# Edits to a nanobody against an FeS cluster biogenesis domain-containing protein

The target was the FeS cluster biogenesis domain-containing protein from Dehalococcoidia bacterium DG_22.

Target sequence: MVTVTDRATQELRNMLAEASPEEGQTLRLVARAEGGFAVGLDQVRGDDKVVEAGGERVLVIASGLAETLEGAVIDVQETETGPKLTIS

Starting nanobody, numbered sequentially along the chain: QVQLQESGGGLVQAGGSLRLSCAASGSISRFYYMGWYRQAPGKEREFVAAIKRDGSTYYADSVKGRFTISRDNAKNTVYLQMNSLKPEDTAVYYCAVSKTETGLLLYWGQGTQVTVSS

The two are predicted to dock like this:
Amino acid sequence: MVTVTDRATQELRNMLAEASPEEGQTLRLVARAEGGFAVGLDQVRGDDKVVEAGGERVLVIASGLAETLEGAVIDVQETETGPKLTIS
Amino acid sequence: QVQLQESGGGLVQAGGSLRLSCAASGSISRFYYMGWYRQAPGKEREFVAAIKRDGSTYYADSVKGRFTISRDNAKNTVYLQMNSLKPEDTAVYYCAVSKTETGLLLYWGQGTQVTVSS
């Protein structure tokens, strides 16, 4: 299954709060233009893989993408231009 | 808060063209990263094209040479010119913006339907 570090969980919580989600929304993992991943608000779907932290949903991953990420670890790295998700 | 208003979608025959527009409003003065994603039924939302503040452009391989992204920074508007459309381009197209250069947190609109008939 996909693992999310404590550091990435905290950053996901921060971003979710910044995005001001409506009922039924959380962050969805998507590919970035230059490689890697980004997140954006989306409705949770019934076949999504849900990542929780402290009993809160913080990230959803489409089932197909979650299969390709099986065993991966999602972490976050601070950079000069802001936080960046890393997946290993 | 970020408000995005998409327009320009519709029904078009294969080989045709459409131009999508997305206007951004709200409290954000400038976006560093603007672009387009699309989602066909039963598929994941996928990257289409992006343009950064410095003018750098990025395209998915499936659309290179057919789509052109541009932005008008004064109006916080991004455009997607779609030429030589194919049935596989059928999807809901979402405007996406980010306040940061990393583009980690995306804000996107409700989407506009593009349907390409054979």

All structures, and all gains, losses and neutral effects described here, were estimated by computation rather than measured.

1. Changing T to S at position 102, in the binder's CDR3, was predicted to be tolerated. Serine kept the hydrogen bonds to target R32 and the P83 backbone but lost threonine's packing against target T81 and G82, suggesting that the methyl group contributed little. The starting design remained the best design so far.

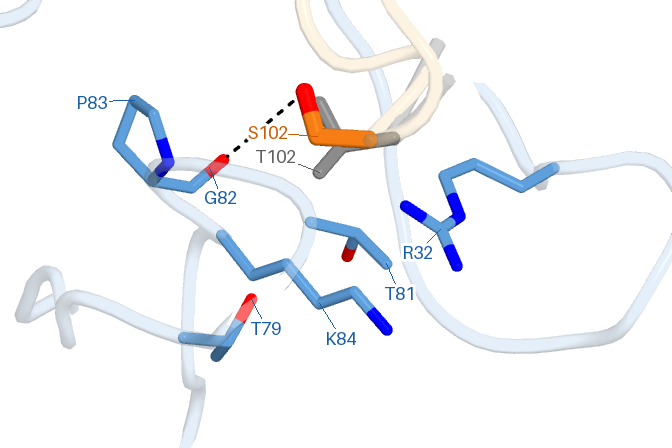
T to S at position 102 near target R32, T81, G82 and P83, with the old side chain gray, the new one orange and target residues blue. Only one of the repeated predictions is pictured each time, with dashes for its possible hydrogen bonds; the text goes by what most predictions agree on, which may be fewer bonds.

2. With T to N at position 102, computed binding was about unchanged. Asparagine preserved the same hydrogen bonds and gave up the same packing, so another small polar residue apparently sufficed. The edit was not kept.

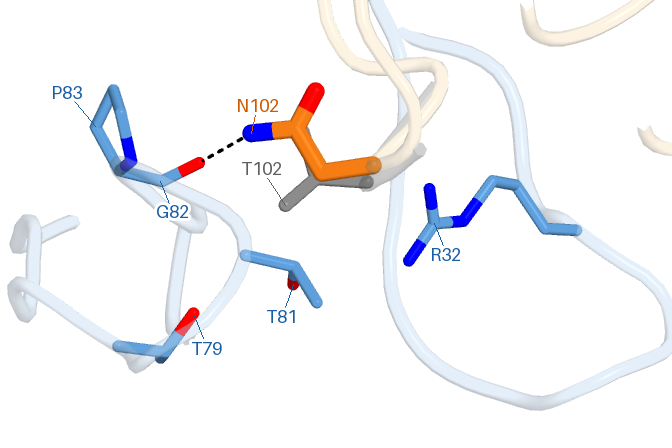
T to N at position 102, with target R32, T81, G82 and P83.

3. The mutant with Y to V at position 107, in CDR3, ranked worse and was discarded. Tyrosine had hydrogen-bonded to E18 on a target helix, whereas valine made no lasting contact, and binder L105 also lost its hold on E18. Valine was probably too short to reach this helix.

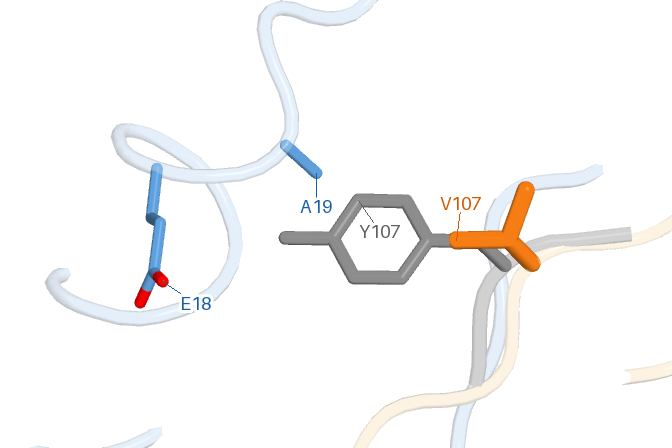
Y to V at position 107, with target E18 and A19.

4. Predicted affinity was lower with Y to I at position 33 (CDR1), K to N at position 52 (CDR2) and L to N at position 106 (CDR3). I33 made no lasting contact, and N52 lost the salt bridge to target E34. N106 retained the backbone hydrogen bond to target V39 but no longer rested against A38. Losing that nonpolar contact may have mattered, although the effects could not be separated. None of the edits was kept.

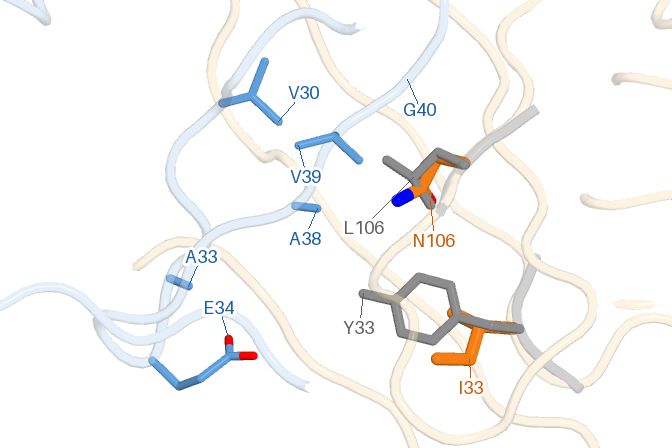
L to N at position 106 and Y to I at position 33, with target A33, E34, A38 and V39.

5. Combining Y to R at position 33 with K to E at position 99 and E to G at position 101, the latter two in CDR3, was predicted to be severely damaging. The mutant could not be placed reliably on the target and was dropped. The original residues had only grazed the target, so their contacts did not explain the size of the effect. Repulsion of binder R33 by target R32, or of binder E99 by target E18, was a possibility.

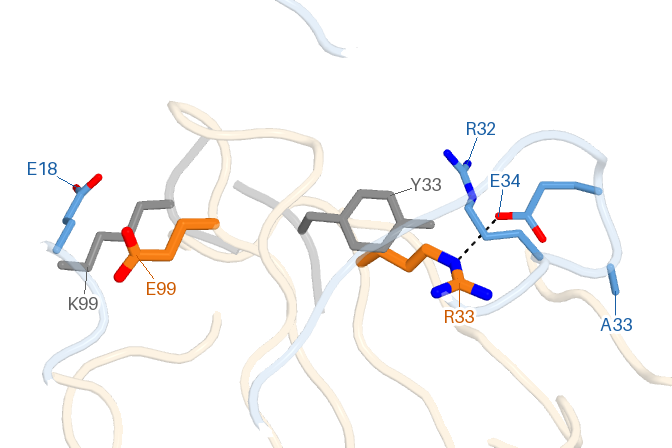
Y to R at position 33 and K to E at position 99, with target E18, R32, A33 and E34.

6. Computed binding went down with Y to K at position 33, K to R at position 52 and E to S at position 101. K33 and R52 both formed salt bridges with target E34, while S101 only brushed target T81. However, K33 also sat close to the positive target R32, which may have outweighed the new pairing. The starting design was retained.

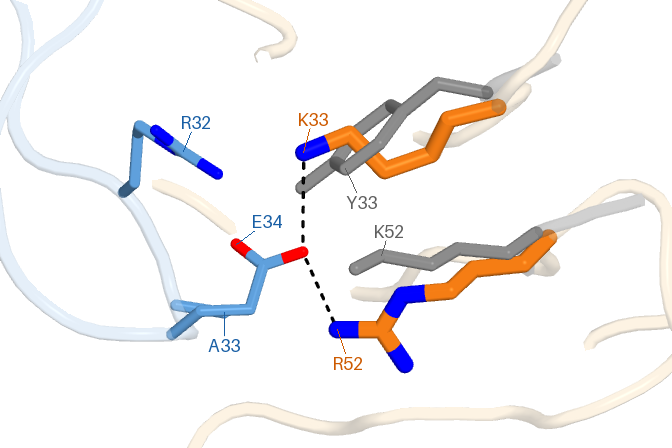
Y to K at position 33 and K to R at position 52, with target R32, A33 and E34.

7. The edit K to Y at position 52 left the ranking about the same and was not adopted. The salt bridge to target E34 gave way to a glancing contact with R32, implying that this bridge was dispensable.

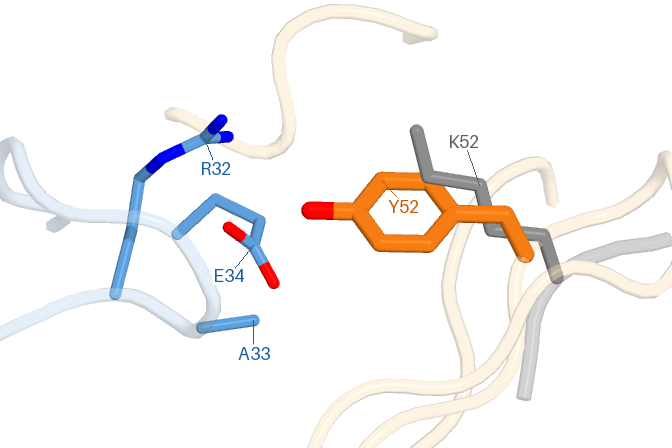
K to Y at position 52, with target R32, A33 and E34.

8. The mutant carrying Y to M at position 33, L to F at position 104 and L to W at position 105 ranked far worse and was rejected. No reliable binding arrangement emerged. In CDR3, L104 had nestled among target M15, P83, K84 and L85, and L105 had lain against target M15, E18 and V39. Aromatic rings may have been too bulky for this site between helix and strands.

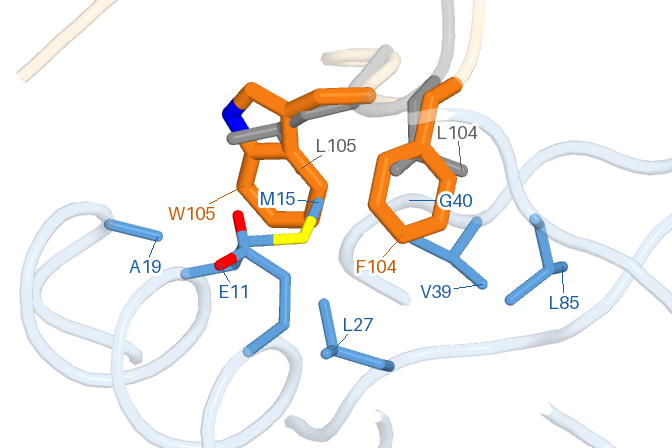
L to F at position 104 and L to W at position 105, with target M15, A19, L27, V39 and L85.

9. Predicted affinity was much lower after T to E at position 102, L to R at position 105 and L to S at position 106. Again the complex could not be modelled with confidence, and the edits were dropped. Replacing leucines with charged and polar residues plausibly disrupted the nonpolar contacts around target M15, A38 and V39, but no single edit could be blamed.

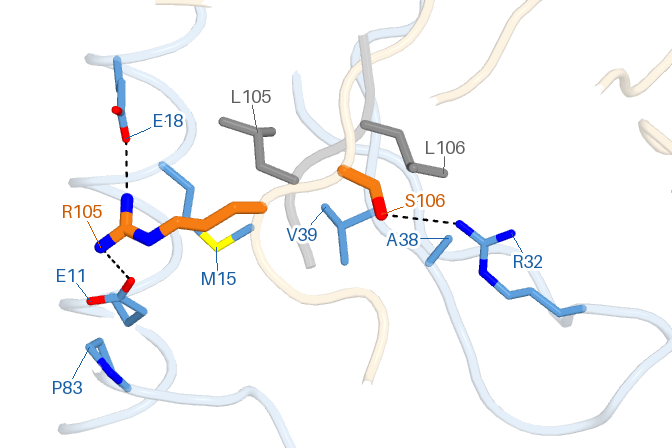
L to R at position 105 and L to S at position 106, with target M15, E18, A38 and V39.

10. Together, Y to F at position 58 (CDR2), K to E at position 99 and T to S at position 102 were predicted to be damaging. The ring at position 58 shifted from target A33 to E34, E99 made no lasting contact, and S102 added a backbone hydrogen bond to target T81. Framework W108 lost its packing against target V30 and L41. Since serine alone had been tolerated, the other edits were the likelier cause. The mutant was set aside.

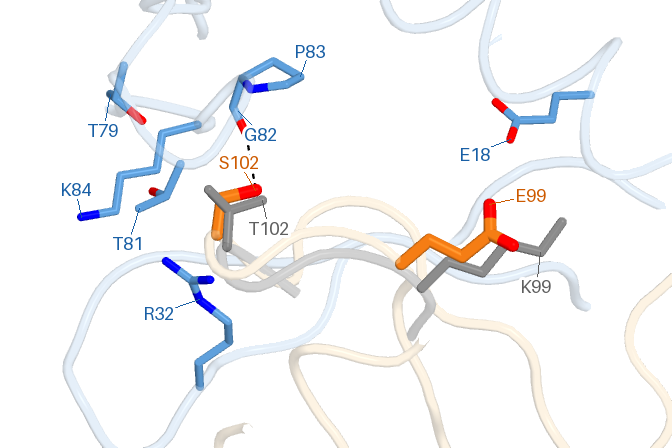
T to S at position 102 and K to E at position 99, with target E18, R32, T81 and P83.

11. With Y to E at position 58, computed binding went up. Tyrosine had rested on target A33, whereas glutamate formed a salt bridge with target R32, which framework F47 now also contacted. The gain came despite the nearby negative charge of target E34 and the loss of its bridge to binder K52, suggesting that R32 was the more valuable partner. This mutant became the best design so far.

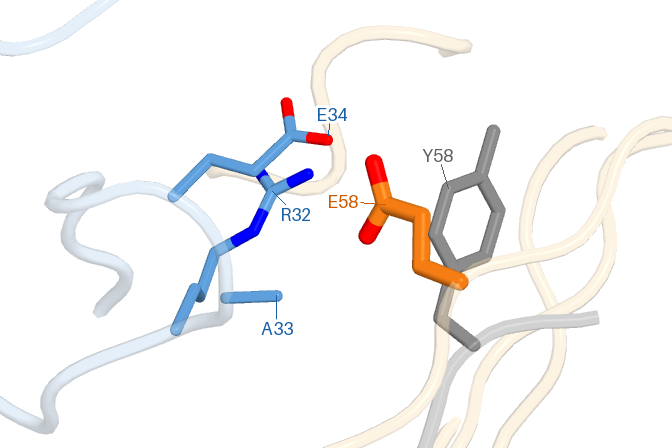
Y to E at position 58, with target R32, A33 and E34.

12. The combination of Y to G at position 33, D to G at position 54 (CDR2) and E to Y at position 58 ranked worse and was not kept. Position 54 had no lasting contact in either form. Target R32 lost its salt bridge to binder E58 and its packing with binder Y33 and F47, which probably accounted for the decline.

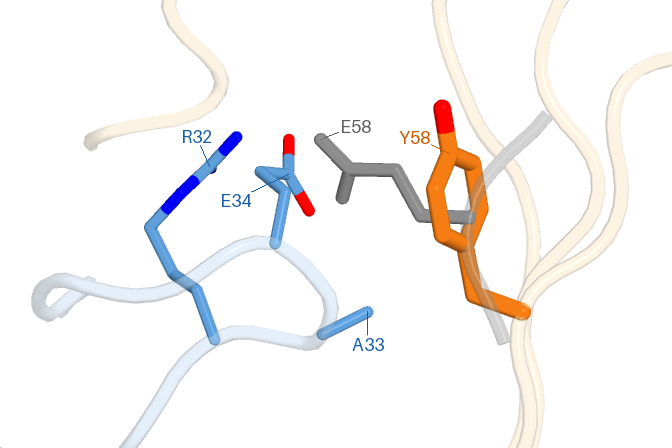
E to Y at position 58, with target R32, A33 and E34.

13. Computed binding went down sharply with Y to F at position 59 (CDR2) and L to F at positions 105 and 106. F59 lost a marginal contact with target A33, and F106 kept leucine's contacts. F105 reached further, to target A19, L27, V39 and L41, but target E18 lost its interactions with binder positions 99, 105 and 107. The extra bulk may have displaced the loop from the helix. The edits were discarded.

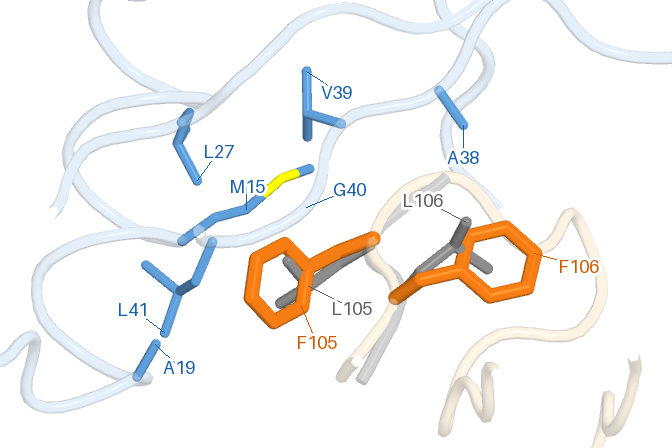
L to F at positions 105 and 106, with target M15, A19, L27, A38, V39 and L41.

14. The mutant with E to N at position 101, T to D at position 102 and Y to H at position 107 had lower predicted affinity and was dropped. N101 lost contact with target T81, D102 kept only the backbone hydrogen bond to target R32, and H107 did not engage target E18. Binder L104 also parted from target P83 and K84, consistent with CDR3 loosening on both sides.

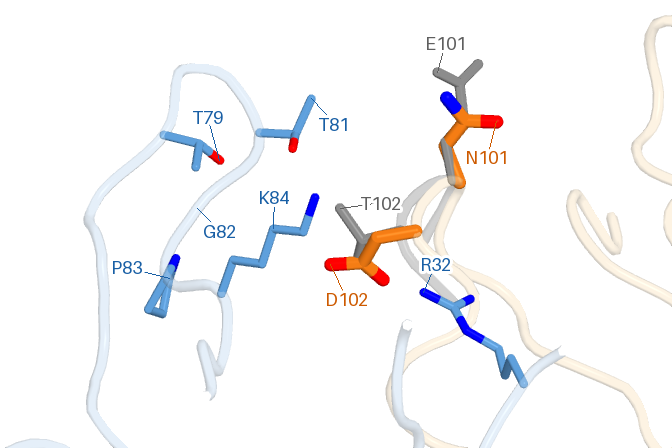
T to D at position 102 and E to N at position 101, with target R32, T81, G82 and P83.

15. Introducing F to Y at position 31 (CDR1), K to L at position 52 and T to S at position 102 was predicted to be advantageous. Positions 31 and 52 made no lasting contact before or after. S102 and its neighbor E101 gained backbone hydrogen bonds to target T81, suggesting a closer fit to that loop. Serine alone had been neutral in the starting design, so the gain could not be assigned to it. All three edits entered the best design so far.

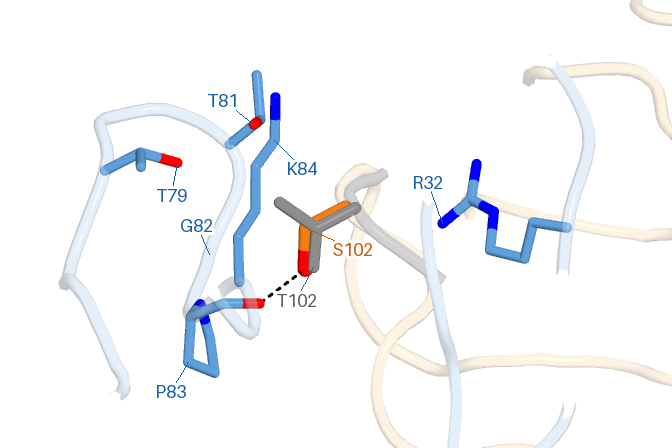
T to S at position 102, with target R32, T81, G82, P83 and K84.

16. With E to Y at position 58, K to E at position 99 and E to G at position 101, the mutant ranked far worse and was rejected. Y58 gave up the salt bridge to target R32, and E99 placed a negative charge beside target E18. G101 kept its backbone hydrogen bond to target T81 but lost the packing there. Both charge changes probably contributed.

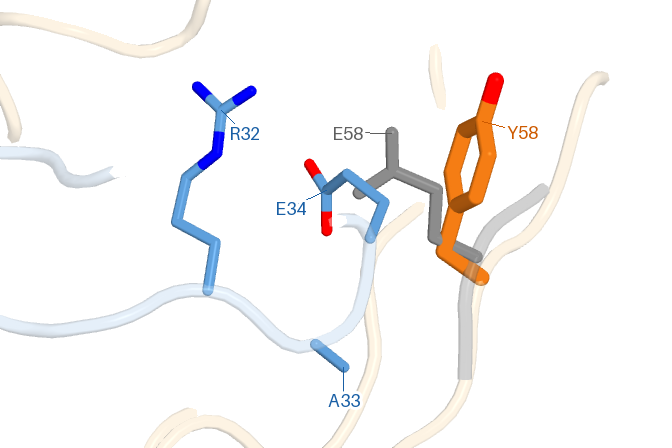
E to Y at position 58, with target R32, A33 and E34.

17. Predicted affinity was higher with Y to P at position 32 (CDR1), Y to D at position 33 and Y to F at position 107. Position 32 made no lasting contact in either form. D33 replaced packing against target R32 with a salt bridge, while F107 exchanged the hydrogen bond to target E18 for packing against it. The added charge pairing was a plausible source of the gain, though it was not tested alone. All three edits were kept.

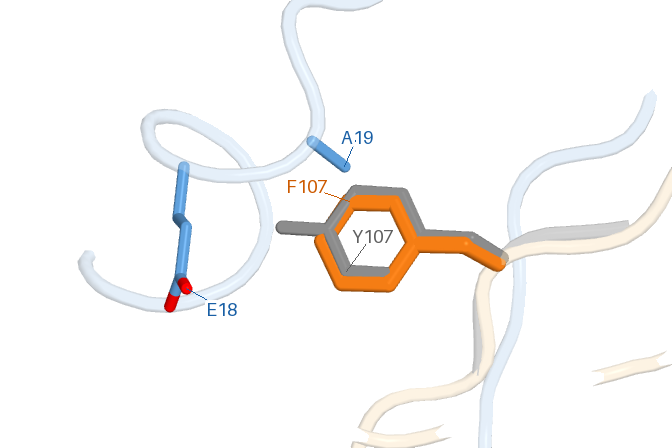
Y to F at position 107, with target E18 and A19.

This last mutant was the best design overall and ranked far better than the start, with a confidently predicted interface. It carried Y31, P32, D33, L52, E58, S102 and F107.

Final sequence: QVQLQESGGGLVQAGGSLRLSCAASGSISRYPDMGWYRQAPGKEREFVAAILRDGSTEYADSVKGRFTISRDNAKNTVYLQMNSLKPEDTAVYYCAVSKTESGLLLFWGQGTQVTVSS

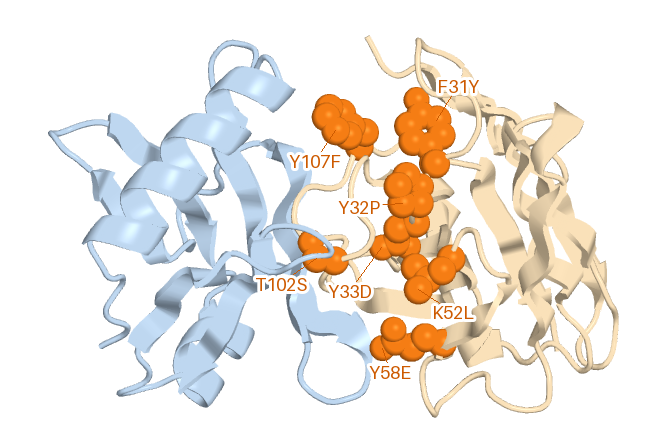
The final complex, with the target pale blue, the binder pale orange and side chains that differ from the start shown as orange spheres.

The predictions favored a CDR3 laid along the target strand at V39, held by backbone hydrogen bonds from binder positions 104 and 106. Leucines at 104 to 106 covered target M15, A38, V39 and L85, and every mutant with aromatic or polar replacements there ranked worse, although always alongside other edits. Framework Y37, F47 and W108, never varied, extended the nonpolar surface over target V30, A33 and G40.

Around this core, the predictions favored acidic residues facing target R32, most clearly at binder position 58 and probably at 33, while the salt bridge from position 52 to target E34 appeared expendable. They also favored a small, uncharged polar residue at 102, with E101 beside it, against the target's T81 to P83 stretch, and K99 with tyrosine or phenylalanine at 107 next to target E18. Valine at 107 was predicted to be damaging on its own. Positive charge at 33 and negative charge at 99 or 102 occurred only in combinations that ranked worse, so the predictions argued, less firmly, for avoiding those too.